User: The target is a DUF7660 domain-containing protein from Pseudomonadota.

Target sequence: MSVDDPRIVDLDVLLETVHDESTFIDFVDALAADFALEKELEDGKPVPYSAGLLGWENGTIDNFLGASARWGETGVFADKQNPWRRCAHILYAGKWYE

Starting nanobody, numbered sequentially along the chain: EVQLVESGGGLVQPGGSLRLSCAASGFNFSHSMMSWVRQAPGKGLEWVAVILPSGTETDYVDSVKGRFTISRDNAKKSLYLQMNSLRAEDTAVYYCARHRGPPSKRGGGSVVRGQGTLVTVSS

Folding the sequences together gives this model.
Amino acid sequence: MSVDDPRIVDLDVLLETVHDESTFIDFVDALAADFALEKELEDGKPVPYSAGLLGWENGTIDNFLGASARWGETGVFADKQNPWRRCAHILYAGKWYE
Amino acid sequence: EVQLVESGGGLVQPGGSLRLSCAASGFNFSHSMMSWVRQAPGKGLEWVAVILPSGTETDYVDSVKGRFTISRDNAKKSLYLQMNSLRAEDTAVYYCARHRGPPSKRGGGSVVRGQGTLVTVSS
């Protein structure tokens, strides 16, 4: 079963646009909206997958921020030339990293 | 139930190539970060590569950069690892994994689900 809702934003594509404070803030806002949309789409309905419909694994603030910190320590997707996108990658990992 | 089934391993000579596949089911593959991890005989798990859900970005452990390519086909719910210029130190059981990266001092990183697929690089 695929989820087909025009409100779903491709966060991977948006992440590629991050290069300054304004585009970083746009990404953070989109990430928050992605969480809210998953909850809306799942409200009261059976989920066909074991994970959330849009891929969220971490649903509490402490788990999200902890996952971001653990991911950031790994150095994966480090980009010395674009610290804004590096920070966006770190926050993005809060969604899925366990 | 999440299932990840690895295949494509085998015996190959140094300098050779091999392509690993992973069939995924039981989760929304197209919205999941995917990784390859490996375990050499007698060693712990080592993260190898990661790919974003739409395939737009990838990253690799330094020892395989330029030789290995991770890719995915979301329509087929499949993850791939193309391994070129293989070396004896690449000998390991290879696992695909959801949402994994290198271990950090804060924890995380190194859990696998499947049986893996054995790659042996030997003369």
């Amino acid at each position: 079963m695929s989820v087909d809702d025009p409100r779903i934003v491709d966060l991977d594509v948006l992440l590629e646009t991050v290069h300054d404070e304004s585009t970083f803030i746009d990404f953070v806002d989109a990430l928050a909206a992605d969480f809210a949309l998953e909850k809306e789409l799942e409200d009261g309905k059976p989920v066909p997958y074991s994970a959330g419909l849009l891929g969220w694994e971490n649903g509490t603030i402490d788990n999200f921020l902890g996952a971001s910190a653990r991911w950031g320590e790994t150095g994966v997707f480090a980009d010395k030339q674009n610290p804004w996108r590096r920070c966006a990658h770190i926050l993005y990992a809060g969604k899925w990293y366990e | 139930e999440v299932q990840l089934v690895e295949s494509g391993g085998g015996l190959v000579q140094p300098g050779g190539s091999l392509r690993l596949s992973c069939a995924a089911s039981g989760f929304n593959f197209s919205h999941s970060m995917m990784s390859w991890v490996r375990q050499a005989p007698g060693k712990g798990l080592e993260w190898v590569a990661v790919i974003l859900p739409s395939g737009t970005e990838t990253d690799y452990v330094d020892s395989v950069k330029g030789r290995f390519t991770i890719s995915r086909d979301n329509a087929k719910k499949s993850l791939y690892l193309q391994m070129n210029s293989l070396r004896a130190e690449d000998t390991a059981v290879y696992y695909c994994a959801r949402h994994r990266g290198p271990p950090s001092k804060r924890g995380g990183g190194s859990v696998v689900r499947g049986q893996g697929t054995l790659v042996t690089v030997s003369s």

Advisor: All structures and outcomes here are computed predictions, untested by experiment.

User: Would G26I+R100K disrupt binding to the target?

Advisor: No, it enhances predicted binding, and this mutant becomes the working design. In CDR3, Lys100 keeps the salt bridge that arginine makes with target Glu98, while Ile26 in CDR1 has no lasting contact. The benefit may come through their neighbours: binder His99 gains a backbone hydrogen bond with target Glu98, and binder Phe27 settles against target Leu53. Neither substitution can be credited alone.

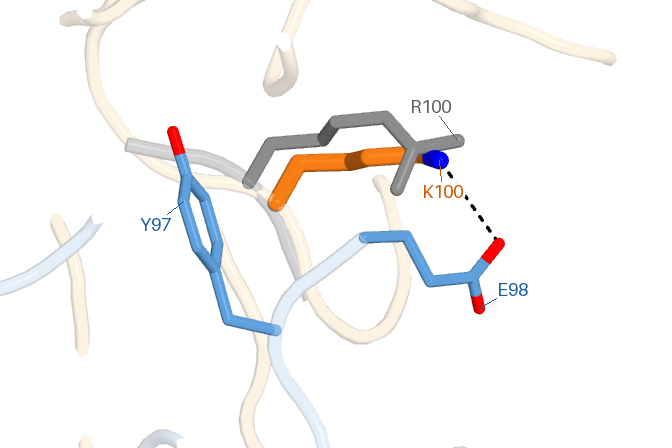
R100K beside target Tyr97 and Glu98, with the old side chain gray, the new one orange and target residues blue. Throughout, dashed lines are the polar contacts of just the one model drawn; some don't hold up in repeat predictions, and the text doesn't count them.

User: Is binding gained or reduced with H31I+E57Y+T58I?

Advisor: Sharply reduced, by prediction. In the working design, His31 rests on target Leu54, Thr58 grazes target Phe77, and binder Glu57 touches Phe77 while making polar links to target Arg85 and His89. The mutant cannot be placed reliably, so its contacts offer no explanation.

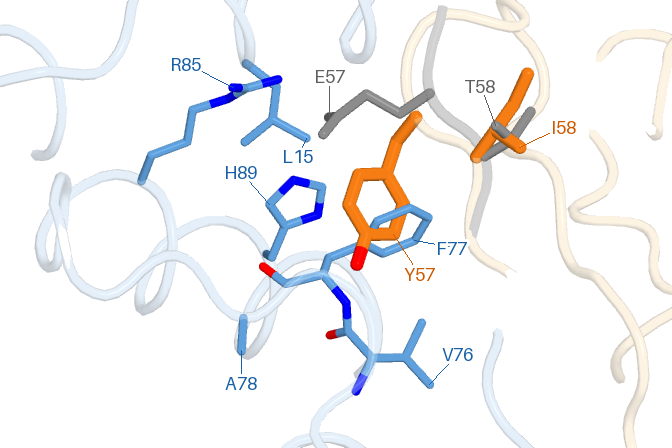
E57Y+T58I laid onto the earlier design's pose, near target Phe77, Arg85 and His89.

User: How does L52P+P102Y affect recognition of the target?

Advisor: Predicted recognition suffers badly. Binder Leu52 normally lies against target Asp12, Phe77 and Tyr92, and Pro102 against target Thr74 and Val76. Adding one proline and removing another could reshape both CDR2 and CDR3, but without a dependable pose that remains a guess.

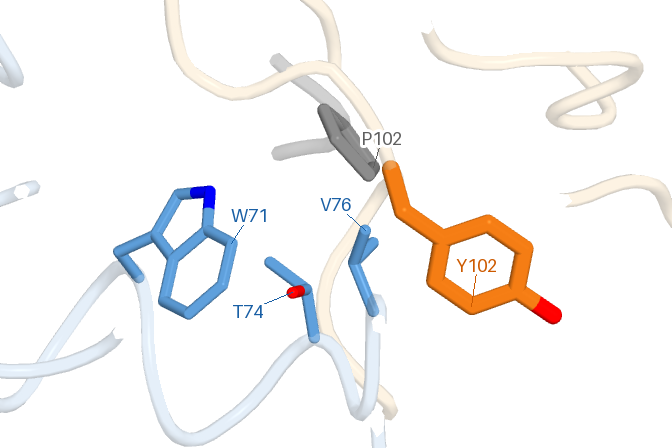
P102Y beside target Trp71, Thr74 and Val76.

User: Say we put S54G+K100P into the binder. Gain, loss, or no real change?

Advisor: A large predicted loss. Gly54 keeps the backbone hydrogen bond to target Asp12 but lacks serine's hydroxyl bond and packing. Pro100 gives up the salt bridge to target Glu98, and binder His99 loses its backbone bond there too. The hold on both acidic residues probably loosens.

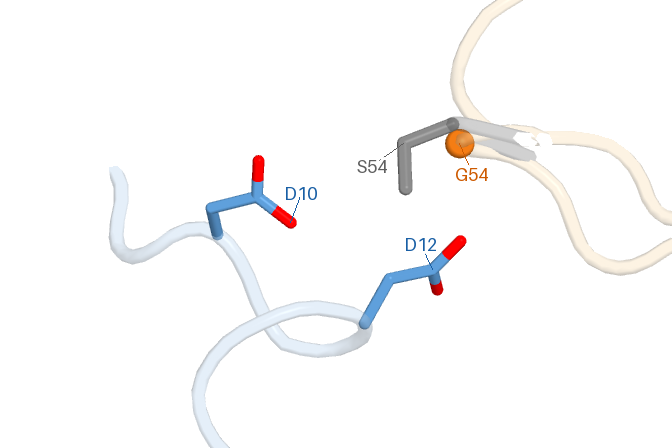
S54G beside target Asp10 and Asp12.

User: Determine whether binding rises after M33P+E57L+H99G.

Advisor: Yes, predicted binding rises, and these substitutions join G26I+R100K in the working design. Binder Leu57 trades glutamate's links to target Arg85 and His89 for packing against target Asp12 and Glu16, while still touching Phe77. Removing a negative charge near those acidic residues may help. Pro33 rests on target Trp96 as methionine does, and Gly99 gives up histidine's hydrogen bonds to target Glu57 and Glu98. Which substitution drives the gain is unresolved.

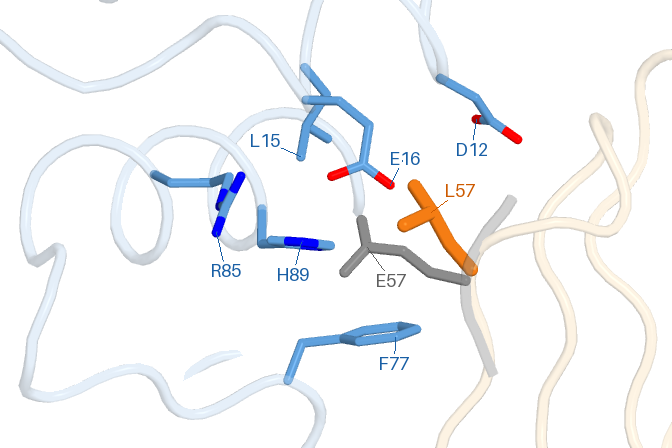
E57L among target Asp12, Glu16, Phe77, Arg85 and His89.

User: Would L52H+T58W+G108E disrupt binding?

Advisor: Yes, severe disruption is predicted, with no trustworthy pose. Histidine puts a polar ring where binder Leu52 meets target Phe77 and Tyr92. The other substitutions add bulk or charge at positions that only skim the target. Any of them could be responsible.

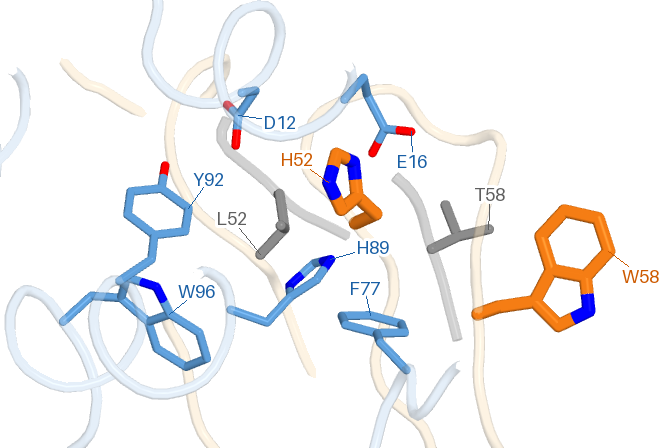
L52H+T58W near target Phe77, His89, Tyr92 and Trp96.

User: Is binding gained or reduced with S54A+P102Q?

Advisor: Reduced, in the prediction. Ala54 loses serine's hydrogen bonds to target Asp12, and Gln102 loses proline's fit against target Thr74 and Val76. The binder shifts, and its Phe27 leaves target Pro48 and Leu53. New contacts, such as binder Leu52 with target Trp71, apparently do not compensate.

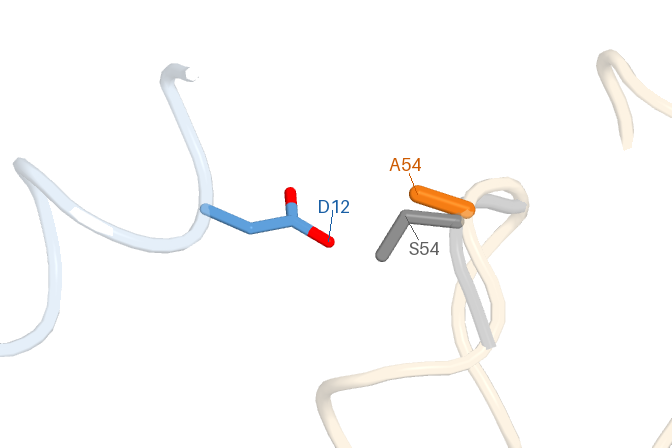
S54A beside target Asp12, with the old binder laid onto the new pose.

User: What does P102S+R106H do to recognition?

Advisor: Modelled recognition suffers greatly. Binder Arg106 lies along the target helix at Ala69, Arg70 and Glu73, forming a salt bridge with Glu73. Histidine, shorter and mostly neutral, keeps only the Arg70 contact, and binder Ser104 and Lys105 also lose their hydrogen bonds to Glu73. With Ser102 off target Thr74 and Val76, much of this loop's grip seems gone.

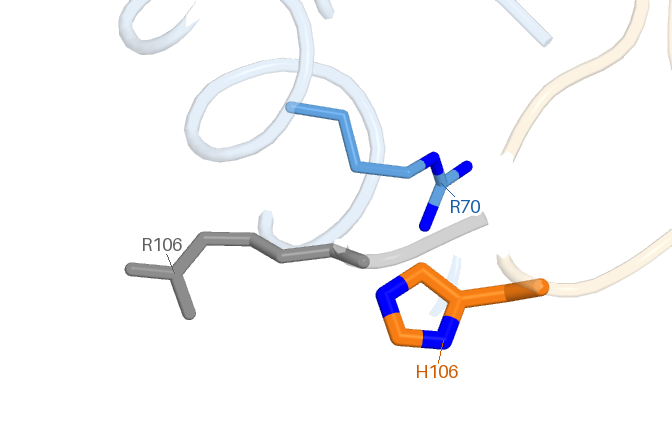
R106H beside target Arg70, with the old binder laid onto the new pose.

User: Suppose the binder carries H31V+D59E+P102S. Gain, loss, or no real change?

Advisor: A heavy loss is predicted. Val31 still touches target Leu54. Glu59 stays against target Val76 and Phe77 but lacks aspartate's hydrogen bond to the Phe77 backbone, perhaps because it is too long. Ser102 again fails to replace proline's packing on target Thr74 and Val76.

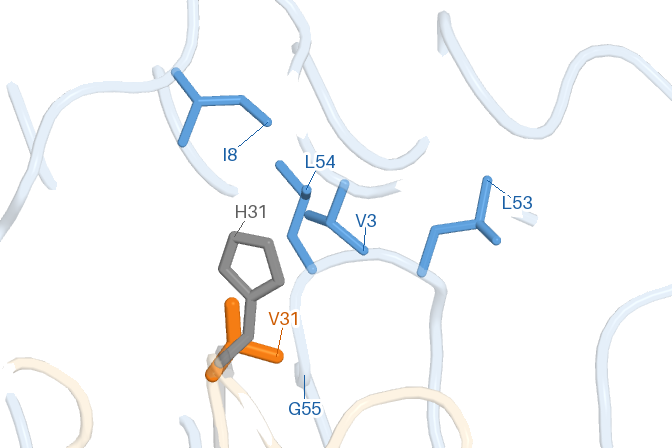
H31V near target Leu53, Leu54 and Gly55.

User: Determine whether binding rises after D59F+R98V.

Advisor: No, computed binding falls steeply. Phe59 reaches target Trp71, but its side chain cannot hydrogen-bond to the backbone of target Phe77. Binder Val50, Leu52 and Leu57 all lose contact with Phe77, suggesting that the new ring crowds this cluster. Val98 also forfeits arginine's salt bridge to target Glu57.

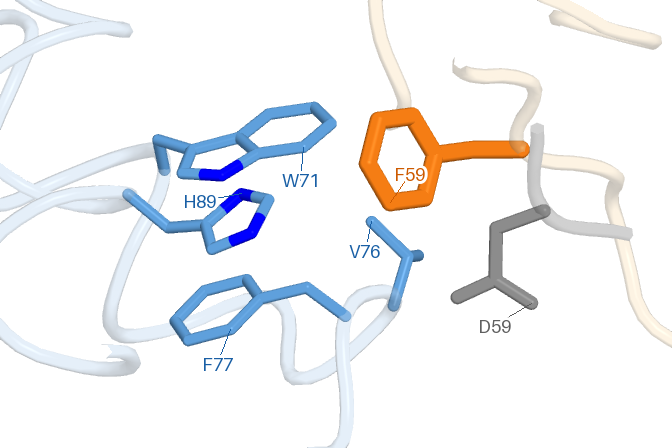
D59F among target Trp71, Val76, Phe77 and His89.

User: Would H31A+L52M disrupt binding?

Advisor: Yes, binding is predicted to weaken. Ala31 still meets target Leu54, and Met52 keeps leucine's contacts with target Phe77 and Tyr92 while adding Trp96. The contacts do not explain the decline.

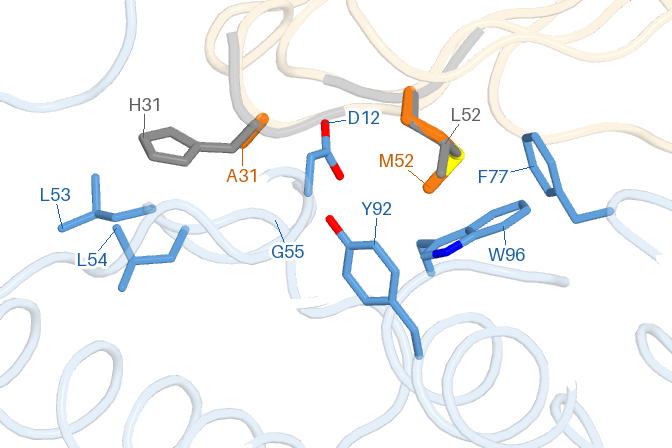
H31A+L52M near target Leu54, Phe77, Tyr92 and Trp96.

User: Is binding gained or reduced with N28R+S54G?

Advisor: It is expected to be reduced. Arg28 exchanges asparagine's hydrogen bond to the backbone of target Gly52 for one to target Met1, and leans on target Leu53. Gly54 lacks the hydroxyl bond to target Asp12, and binder Ser104 loses its bond to target Glu73. These losses may outweigh the new contacts.

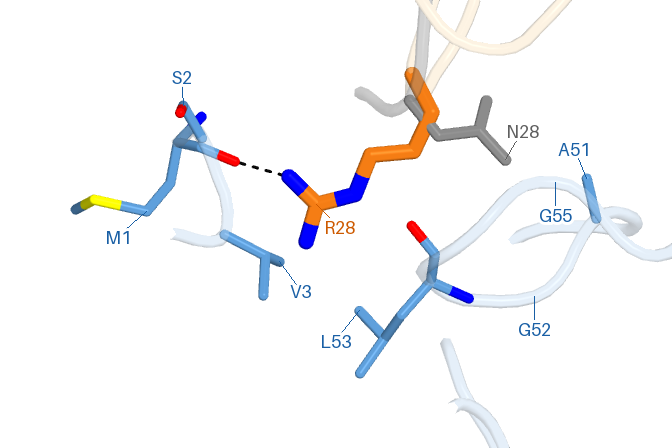
N28R near target Met1, Gly52 and Leu53.

User: How well does the binder recognise the target after P33I+K105F+R106H?

Advisor: Far less well, by prediction. Phe105 and His106 lose the hold that lysine and arginine have on target Glu73, which plausibly favors positive charge nearby. Ile33 still touches target Trp96, but binder Leu52 leaves target Tyr92, and binder Leu57 leaves target Asp12 and Glu16.

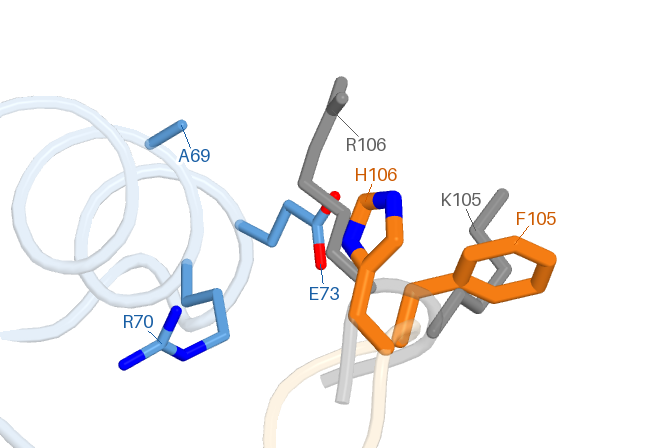
K105F+R106H beside target Ala69, Arg70 and Glu73.

User: Say we introduce P33M+R106H. Gain, loss, or no real change?

Advisor: A large computed loss. Met33 restores the starting residue and keeps contact with target Trp96. His106 finds no stable partner, and binder Ser104 and Lys105 lose their hydrogen bonds to target Glu73. Release of that helix is a likely cause, though methionine may contribute.

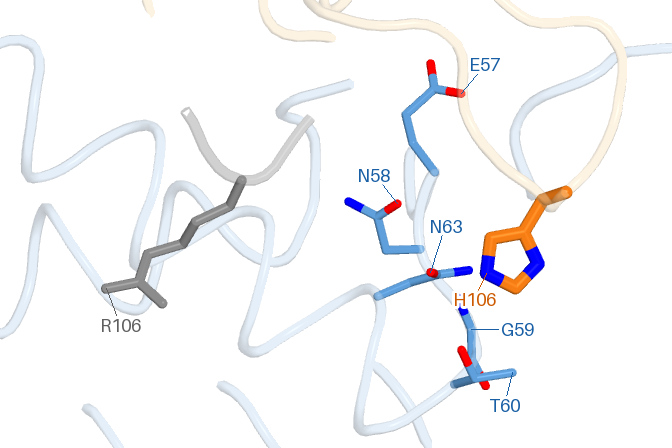
R106H with target Glu57, Asn58, Thr60 and Asn63, the old binder laid onto the new pose.

User: Determine whether binding rises after P33L+S104G.

Advisor: No, predicted binding drops a long way. Gly104 loses serine's contact with target Arg70 and its hydrogen bond to target Glu73. Leu33 keeps target Trp96, yet as with Ile33, binder Leu52 leaves target Tyr92 and binder Leu57 leaves target Asp12 and Glu16. A branched side chain at position 33 may nudge CDR2 aside.

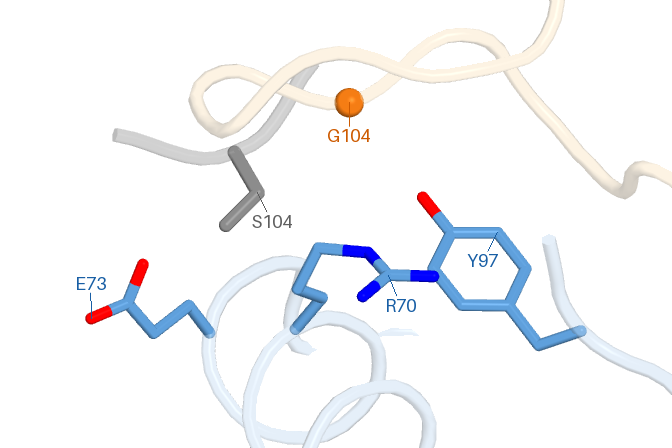
S104G near target Arg70, Glu73 and Tyr97.

User: Would L52I+L57P+R98K disrupt binding?

Advisor: Yes, modelled binding is strongly disrupted. Lys98 preserves the salt bridge to target Glu57. Ile52 and Pro57 both still touch target Phe77, but the first swaps target Tyr92 for Asp12, and the second swaps target Asp12 and Glu16 for His89. This suggests that shape matters in CDR2 as well as hydrophobicity.

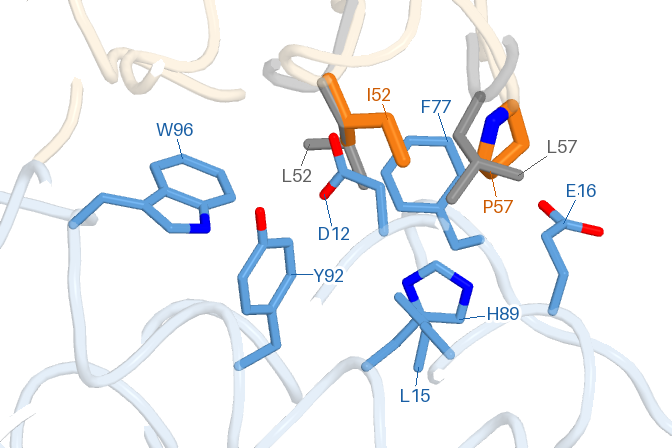
L52I+L57P among target Asp12, Glu16, Phe77, His89 and Tyr92.

User: Is binding gained or reduced with L57V+G107L?

Advisor: Greatly reduced, in the prediction. The shorter Val57 keeps target Glu16 and Phe77 but no longer reaches Asp12. Leu107, like glycine, only brushes target Arg70, while neighbouring Arg106 loses its contact with target Ala69 and its backbone bond to target Glu73. Glycine's flexibility may help seat that arginine.

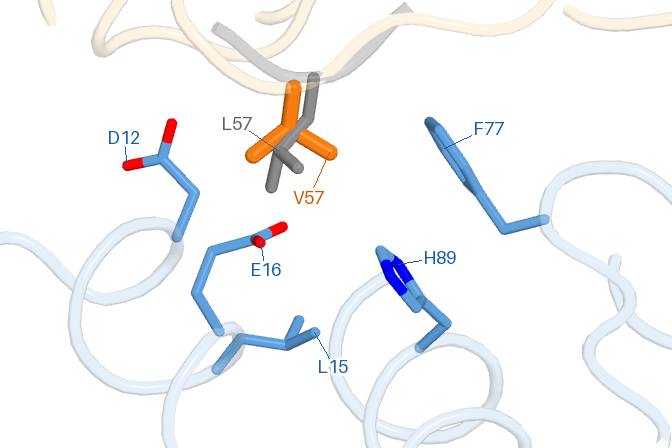
L57V near target Asp12, Glu16 and Phe77.

User: What is the effect of H31L+K105T+R106H on recognition?

Advisor: Predicted recognition suffers. Leu31 maintains the contact with target Leu54. Thr105 keeps the backbone bond to target Glu73 and adds a side-chain one, while His106 hydrogen-bonds to target Arg70. These bonds may partly offset the loss of arginine's salt bridge to Glu73.

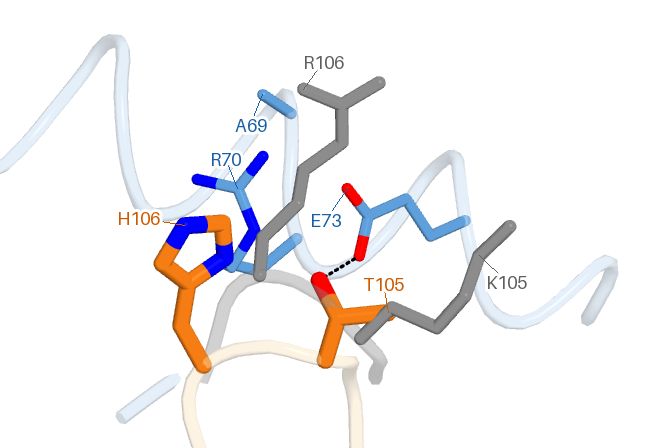
K105T+R106H beside target Ala69, Arg70 and Glu73.

User: Say we build in L52I+S54G+R106H. Gain, loss, or no real change?

Advisor: A major loss is expected. Ile52 trades target Tyr92 for Asp12, Gly54 retains only its backbone bond to Asp12, and His106 offers target Glu73 a hydrogen bond in place of arginine's salt bridge and packing. Binder Leu57 also slips off target Asp12 and Glu16, so the damage is probably shared.

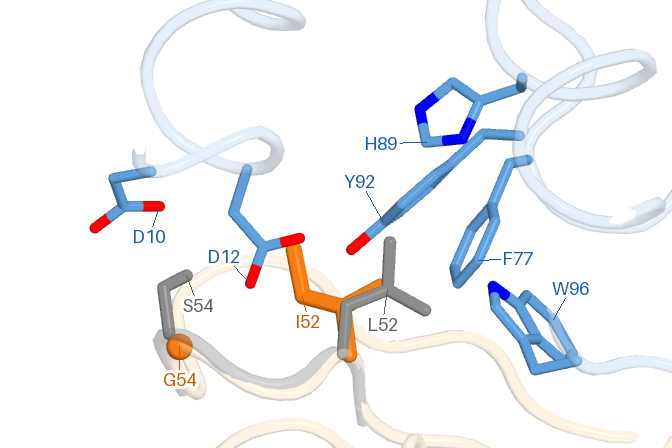
L52I+S54G near target Asp12, Phe77 and Tyr92.

User: Which design is best overall?

Advisor: The working design, carrying G26I+M33P+E57L+H99G+R100K. It is predicted to bind far better than the starting nanobody, and its interface is modelled with confidence.

Final sequence: EVQLVESGGGLVQPGGSLRLSCAASIFNFSHSPMSWVRQAPGKGLEWVAVILPSGTLTDYVDSVKGRFTISRDNAKKSLYLQMNSLRAEDTAVYYCARGKGPPSKRGGGSVVRGQGTLVTVSS

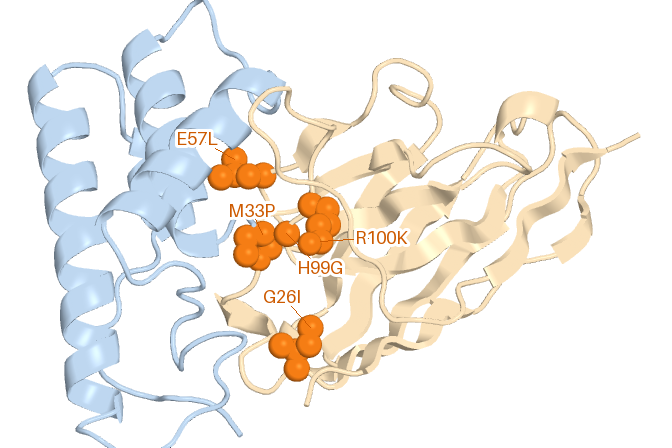
The whole final complex, with the target pale blue, the binder pale orange and side chains that differ from the start as orange spheres.

User: What does this target want from a binder?

Advisor: Every mutant combines substitutions, so preferences at single positions are inferences. The predictions favor a nonpolar cluster around target Val76 and Phe77, built from binder Trp47, Val50, Leu52, Leu57 and Pro102. Leucine appears to suit position 52, where it also reaches target Tyr92, and position 57, where it sits uncharged beside target Asp12 and Glu16. In CDR1, Pro33 covers target Trp96, while Phe27, Asn28 and His31 hold the target loop from Pro48 to Leu54.

They also favor short hydrogen-bonding side chains: Ser54 for target Asp12, Asp59 for the backbone of target Phe77, and Ser104 for target Glu73. Acidic target residues are best met by positive ones, with Arg98 facing Glu57, Lys100 near Glu98, and Arg106 reaching Glu73.

The predictions disfavor mutants that put histidine at binder position 106, remove the hydroxyl at 54, replace Leu52 or Pro102, or enlarge Pro33 or Asp59. Extra contacts elsewhere do not rescue these mutants, so preserving the existing fit looks more useful than adding bulk.